Q: The target is NAD(+) diphosphatase from Actinomycetes: MICLIHDGGDRAVLARQAAWPPRMFSLLAGFVEAGESFEVCVAREIREEIGLTVRDVRYLGSQPWPFPRSLMVGFHAVADPDQDFSFHDGEIAEAGWFTRDEVRAALDAGDWTTTSSESKLRLPGSVSIARIIIESWAAARD

The starting minibinder is: GLAALERELQYYQDQKAANGAGFEKDFLIAYRASGLNIFEFVQTLSPADLARFAQHIEDDQYIDYKIWRLREEIEKAQ

A model of the two together, with the target as the first chain:
Amino acid sequence: MICLIHDGGDRAVLARQAAWPPRMFSLLAGFVEAGESFEVCVAREIREEIGLTVRDVRYLGSQPWPFPRSLMVGFHAVADPDQDFSFHDGEIAEAGWFTRDEVRAALDAGDWTTTSSESKLRLPGSVSIARIIIESWAAARD
Amino acid sequence: GLAALERELQYYQDQKAANGAGFEKDFLIAYRASGLNIFEFVQTLSPADLARFAQHIEDDQYIDYKIWRLREEIEKAQ
Repeated sequence: MICLIHDGGDRAVLARQAAWPPRMFSLLAGFVEAGESFEVCVAREIREEIGLTVRDVRYLGSQPWPFPRSLMVGFHAVADPDQDFSFHDGEIAEAGWFTRDEVRAALDAGDWTTTSSESKLRLPGSVSIARIIIESWAAARD
Repeated sequence: GLAALERELQYYQDQKAANGAGFEKDFLIAYRASGLNIFEFVQTLSPADLARFAQHIEDDQYIDYKIWRLREEIEKAQ
């Protein structure tokens, strides 16, 4: 699954896995175990990975991939920005709230391969589902 | 040596630009014009176009990995 968490306003959550290049942030993604509805499972995964309680989990769609045979499932969710992050198992190294202006500036600067490792925010390349979802969210105010 | 690593890095940087330009031309322009979310858009694709779409995604992931590893090797060699 992949999920864009926002505050219902001008901010969204981006996170960096410990294994990723410095300052490269993207959407929260993970695997979903069977036995719960997608919405319940997504909310539980978000709480477990970054410590946030979310509401209004909204299904965006799903896409079977031909290689390997897998299902990618997309969501939006809303979180109160006053909550603290917590990282329990070391998979997520950091997370933060970023405004649309910060995200647009990072999009305009390119991606993590073309921007300085000293930048506060670097984004995935244009050939990723996460970046496409991020771009769509950042552009939605107009 | 260092020169060979830098040539290999340039190769993958060029491949990243080419793959991105192809993806933009073949998919992103149409996606932005569609008014659909990305999941809805990819469901409109023929099986052949979906395979090409997925291949662009996989290629970008591999190229990004190569760029990252080469940069680490070059940094160690300096």

A: Every structure and outcome here comes from computation, and nothing has been measured.

Q: What does the first trial, V42M in the binder's second helix, do?

A: It is predicted to strengthen binding. Val42 rests against the target's Gln63, whereas methionine keeps that contact and also reaches Trp65 and Ile129. A longer, flexible, nonpolar side chain probably fills the space between them better. Nearby, binder Leu50 gains contact with Gln63, while binder Phe39 loses Ile133. This variant becomes the current lead.

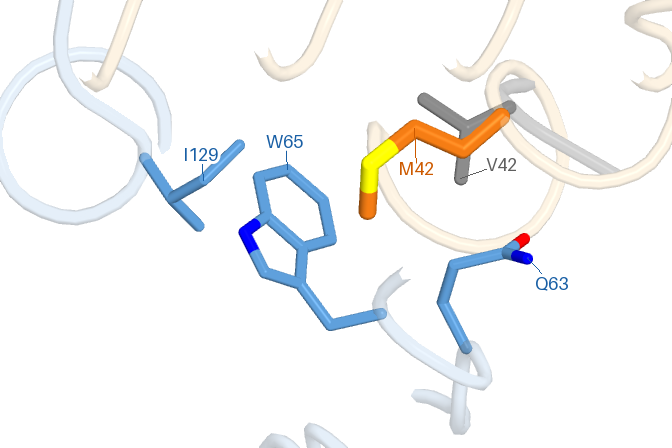
V42M is shown with the old side chain in gray, the new one in orange, and target residues Gln63, Trp65 and Ile129 in blue. Here and below, any dashes link polar atoms that lie close in one sampled model; only those that persist from model to model count as bonds in the text.

Q: How does Q55W, in the third helix, fare?

A: This replacement is computed to be unfavorable and is dropped. Like glutamine, tryptophan only grazes the target's Phe67, so its large ring finds little to cover. Elsewhere, binder Glu24 gains contacts with the target's Ser126 and Val127, but binder Phe23 and Asp60 lose Val127, and Phe23 also loses Ile132. That rearrangement may account for the cost.

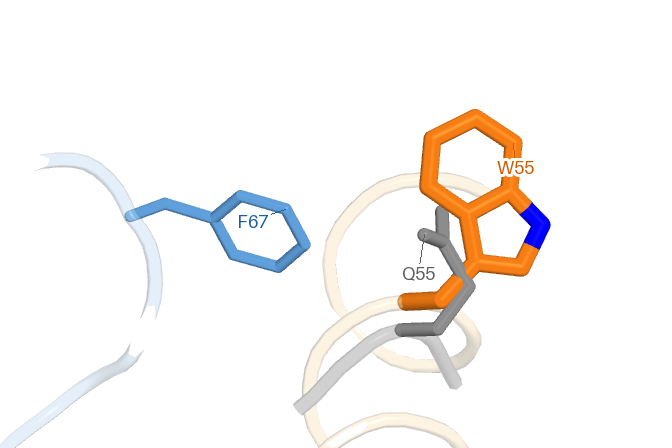
Q55W is shown beside the target's Phe67.

Q: What about G20A in the first helix?

A: It is expected to enhance affinity, and it joins the current lead. Glycine lightly brushes the target's Val127, and alanine brushes Ser126 as well, which hardly explains the gain. Alanine favors a helix more than glycine does, so it may steady this part of the binder.

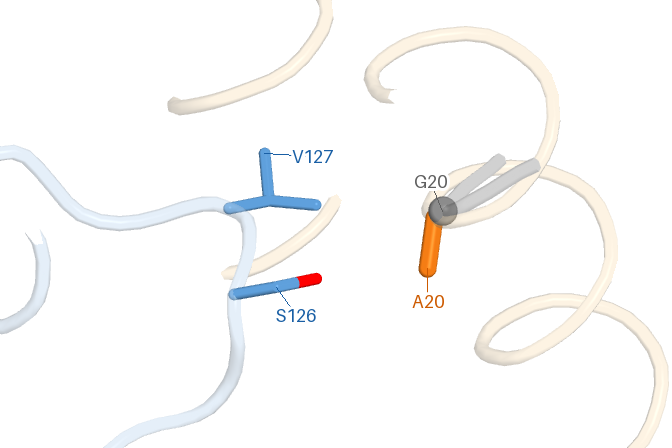
G20A appears with target residues Ser126 and Val127.

Q: What happens when F23L in the first helix is paired with F39I in the second?

A: The pair is predicted to weaken binding greatly, so the current lead stands. Binder Phe39 lies across the target's strands, touching Leu60, Gly61, Ser62, Met72, Val73 and Gly74, but isoleucine reaches only Gly61 and Ser62. Binder Leu23 keeps the target's Val127 and loses Ile132. Smaller aliphatic groups seem unable to cover what the rings do, though the trial cannot divide the cost between the replacements.

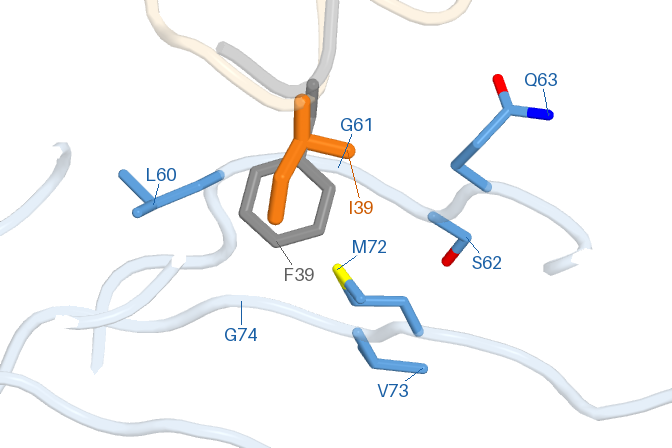
F39I is shown against target residues Leu60 to Gln63 and Met72 to Gly74.

Q: And Q13L in the first helix with K66Q in the third?

A: Together they are predicted to improve binding, and both are carried forward. Binder Gln13 has no stable contact with the target, and leucine just skims the target's Thr113. Neither lysine nor glutamine at position 66 has a steady partner. The contacts leave the gain unexplained, and neither replacement can be credited alone.

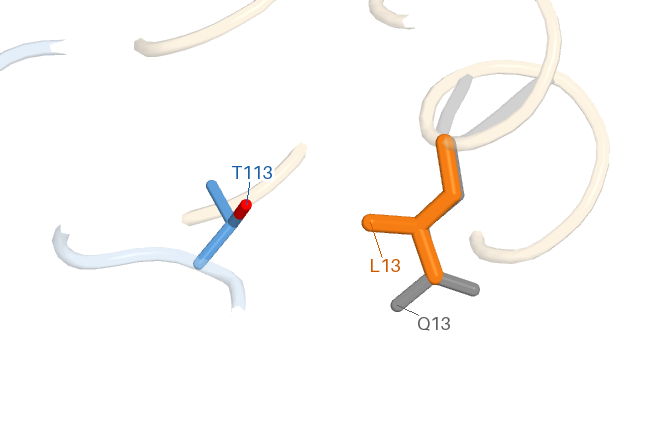
Q13L is drawn near the target's Thr113.

Q: What comes of A54L with E58D, both in the third helix?

A: Affinity is expected to fall, and neither is kept. Binder Ala54 sits against the target's Trp65 and Pro66, while leucine retains only Trp65. Aspartate at position 58 trades glutamate's contact with target Phe67 for a hydrogen bond to Trp65. Binder Met42 also loses Trp65, and binder Gln43 loses its hydrogen bond to the target's Ser62 backbone. Leucine may crowd a snug spot, but its effect is not isolated.

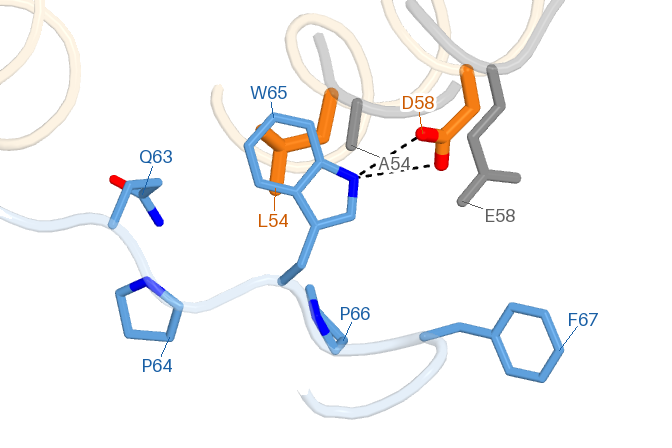
A54L and E58D are shown along the target stretch from Gln63 to Phe67.

Q: How about E58Q and R71Q in that same helix?

A: Predicted binding is about the same, so the current lead stays. Binder Arg71 lies against the target's Thr113 and hydrogen bonds to its backbone, whereas glutamine merely brushes Trp112. Binder Gln58 has a looser contact with target Phe67 than glutamate does. These contacts may matter little, or a new hydrogen bond from binder Tyr31 to target Ser136 may compensate.

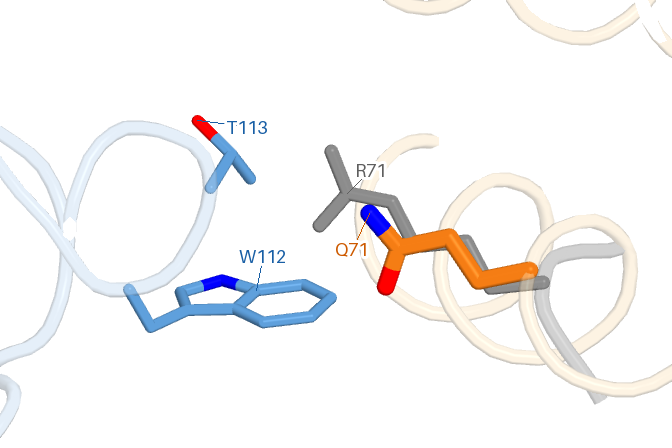
R71Q appears beside target residues Trp112 and Thr113.

Q: What does D60W, midway along the third helix, do?

A: It is computed to be strongly unfavorable and is set aside. Asp60 touches the target's Val127, and tryptophan adds Pro124, Gly125 and Ser128, while binder Lys16 forms a salt bridge with target Asp111. Added contacts do not in themselves explain a loss. Possibly the bulky ring crowds this target loop, or the aspartate's charge is useful here.

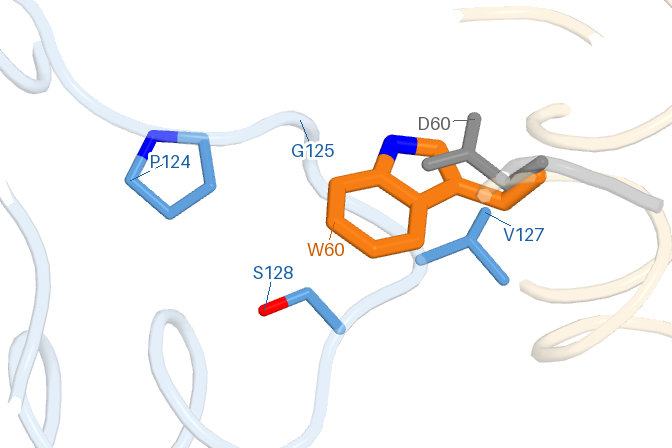
D60W is shown with target residues Pro124, Gly125, Val127 and Ser128.

Q: What is the outcome of M42H in the second helix?

A: Histidine is predicted to impair binding, so methionine remains. The new side chain keeps the target's Gln63 but gives up Trp65 and Ile129, and neighboring binder Gln43 loses its hydrogen bonds to Ser62 and Gln63. Together with the valine comparison, this suggests that the site rewards nonpolar reach, which a rigid, polar ring lacks.

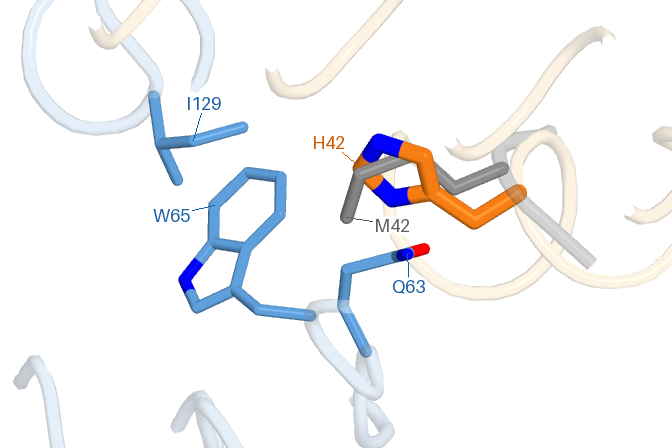
M42H is drawn among target residues Gln63, Trp65 and Ile129.

Q: And K16Y in the first helix?

A: The replacement is computed to be roughly neutral and is not adopted. Tyrosine keeps lysine's contact with the target's Thr113 and also leans on Asp111, forming a hydrogen bond to it. Meanwhile, binder Asp64 loses its hydrogen bond to target Trp112, and binder Ile57 and Ile67 lose Ile129 and Thr113, respectively. The gains and losses may cancel.

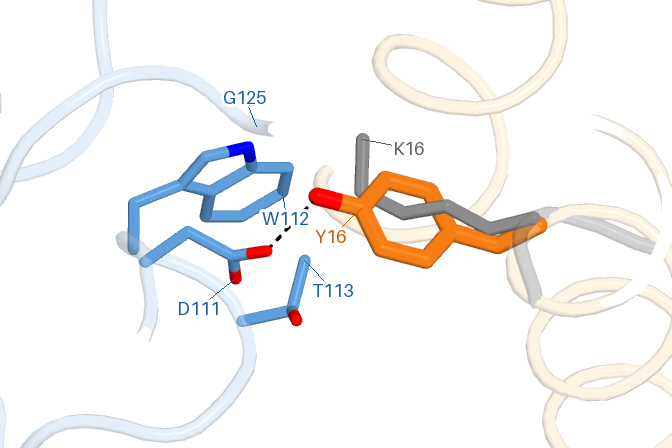
K16Y appears with target residues Asp111, Trp112, Thr113 and Gly125.

Q: How does H56Y in the third helix turn out?

A: No real change in affinity is expected, and His56 stays. Either ring only skims the target's Val127, which suggests that this position lies at the margin of the interface.

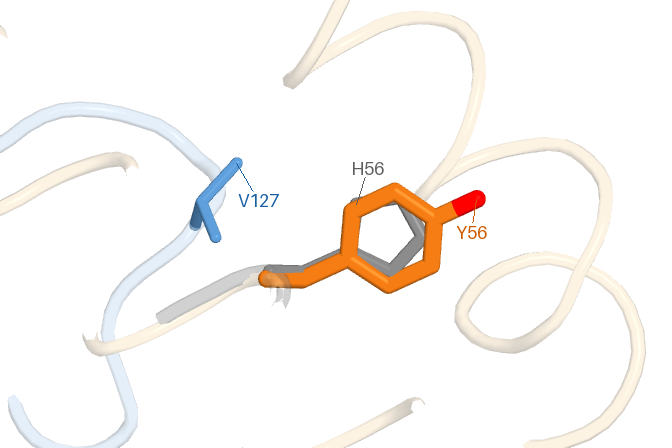
H56Y is shown next to the target's Val127.

Q: What about E58V, a little further along?

A: Predicted binding holds level, leaving the current lead in place. Valine rests on the target's Phe67 just as glutamate does. As the trial containing Gln58 also suggests, a negative charge seems unnecessary here.

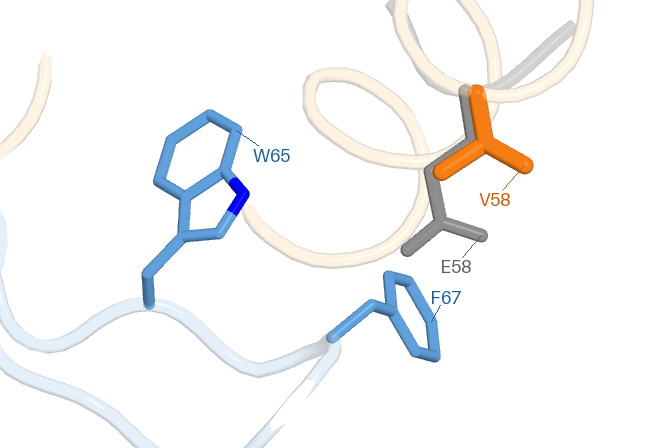
E58V is drawn with target residues Trp65 and Phe67.

Q: What follows from Q43S in the second helix with W68L in the third?

A: The pair is expected to leave affinity much as it is, and it is not carried forward. Binder Ser43 keeps the hydrogen bond from its own backbone to target Gln63 but lacks glutamine's bond to the Ser62 backbone. Binder Trp68 touches the target's Pro21, Pro22 and Trp112, while leucine reaches only Pro21. The lost contacts appear dispensable, at least in this combination.

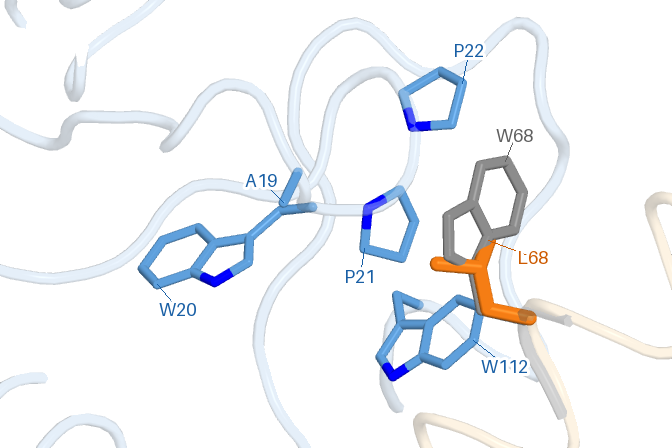
W68L is shown with target residues Ala19 to Pro22 and Trp112.

Q: And I38Y in the second helix with D64P in the third?

A: This combination is predicted to diminish binding sharply and is discarded. Tyrosine keeps isoleucine's contact with the target's Ile132, adding Ile129 and a hydrogen bond to Gln63. However, binder Asn37 loses its hydrogen bond to the target's Leu60 backbone, and binder Phe39 loses Met72 and Val73. Proline touches target Trp112 and Thr113 but lacks aspartate's hydrogen bond to Trp112. Proline may disrupt its helix, tyrosine may displace its neighbors, or both.

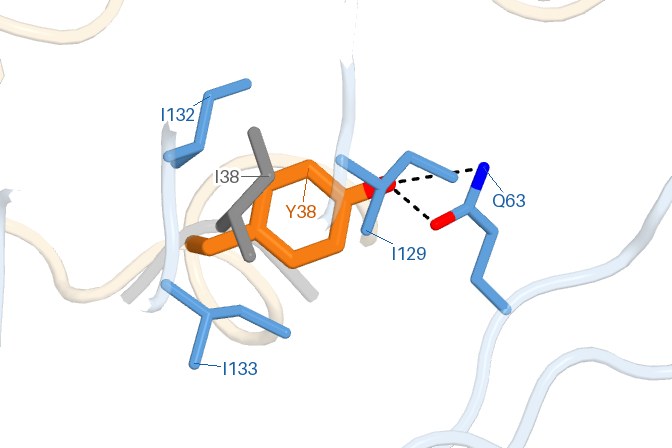
I38Y appears among target residues Gln63, Ile129, Ile132 and Ile133.

Q: What does A17E in the first helix do?

A: Its computed effect is negligible, so Ala17 is retained. Neither side chain makes a lasting contact with the target, and the added charge presumably has no partner there.

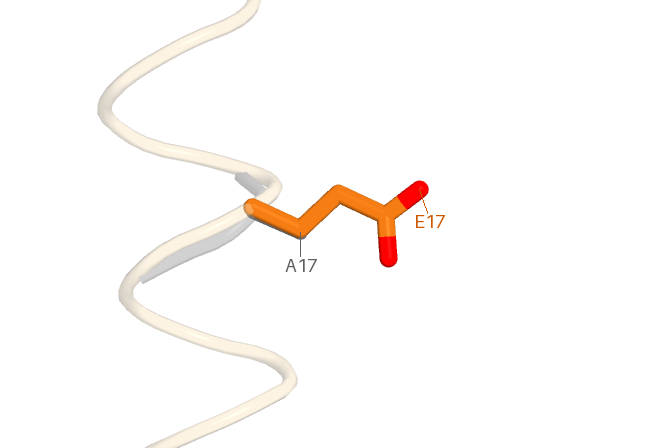
A17E is shown with no target residue close enough to draw.

Q: How does F23Y, in the same helix, compare?

A: It is expected to reduce affinity substantially, and Phe23 stays. Both rings contact the target's Val127, so the contacts offer no explanation. Tyrosine differs only by a hydroxyl group, which may be costly to fit into nonpolar surroundings without a hydrogen bond partner.

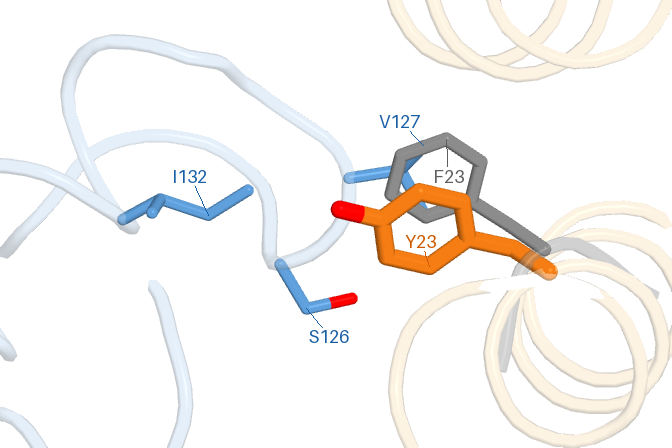
F23Y is drawn with target residues Ser126, Val127 and Ile132.

Q: What about F39H with M42T in the second helix?

A: These are predicted to weaken binding, and the current lead is unchanged. Histidine touches the target's Val73 and Gly74 and hydrogen bonds to the Gly74 backbone, but loses phenylalanine's contacts with Leu60, Gly61, Ser62 and Met72. Threonine holds none of methionine's contacts, and binder Phe53 loses target Trp65. Reduced nonpolar coverage is a plausible cause, though the share of each replacement is unknown.

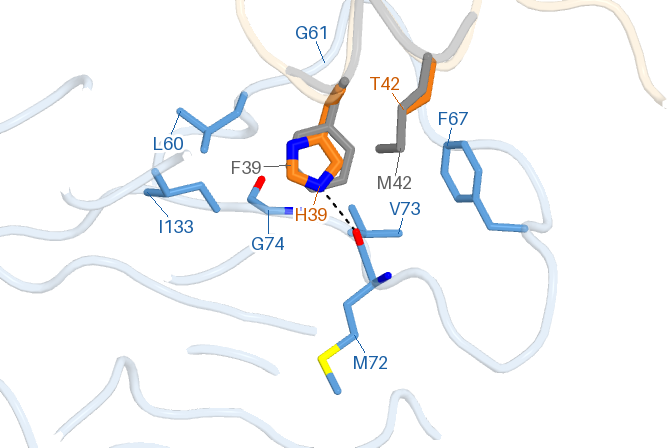
F39H and M42T are shown with target residues including Leu60, Gly61, Met72, Val73 and Gly74.

Q: Which design is the best overall?

A: The one carrying Q13L, G20A, V42M and K66Q. It is predicted to bind far better than the start, and its interface is modelled with confidence.

Its sequence is: GLAALERELQYYLDQKAANAAGFEKDFLIAYRASGLNIFEFMQTLSPADLARFAQHIEDDQYIDYQIWRLREEIEKAQ

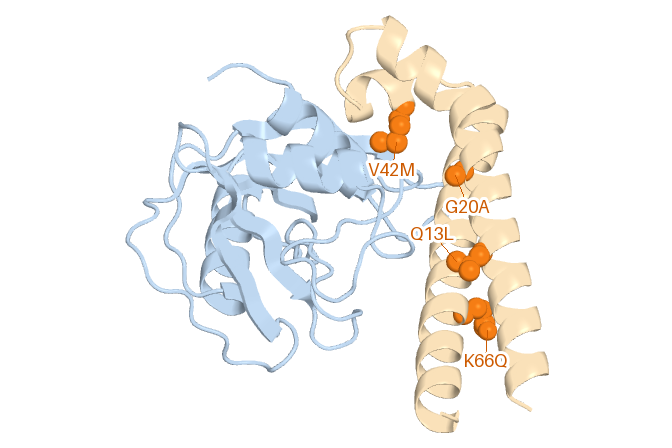
The whole complex is shown with the target in pale blue, the binder in pale orange, and the side chains that differ from the start as orange spheres.

Q: What does this target want from a binder?

A: The predictions favor nonpolar coverage of the target's strands around Leu60 to Gln63 and Met72 to Gly74, extending over Trp65, Val127, Ile129 and Ile132. On the binder, the clearest preferences are a long, flexible methionine at 42, phenylalanine over tyrosine at 23, and alanine over glycine at 20. Paired trials also support a broad phenylalanine ring at 39 and, less directly, isoleucine at 38, a small residue at 54, a hydrogen-bonding aspartate at 64, and Leu13 together with Gln66.

Binder positions 16, 17, 56 and 58 tolerate the single replacements tried, as do 43, 68 and 71 within their pairs. The predictions disfavor tryptophan at 55 and especially 60, smaller or more polar side chains at 39 and 42, and probably proline inside the third helix.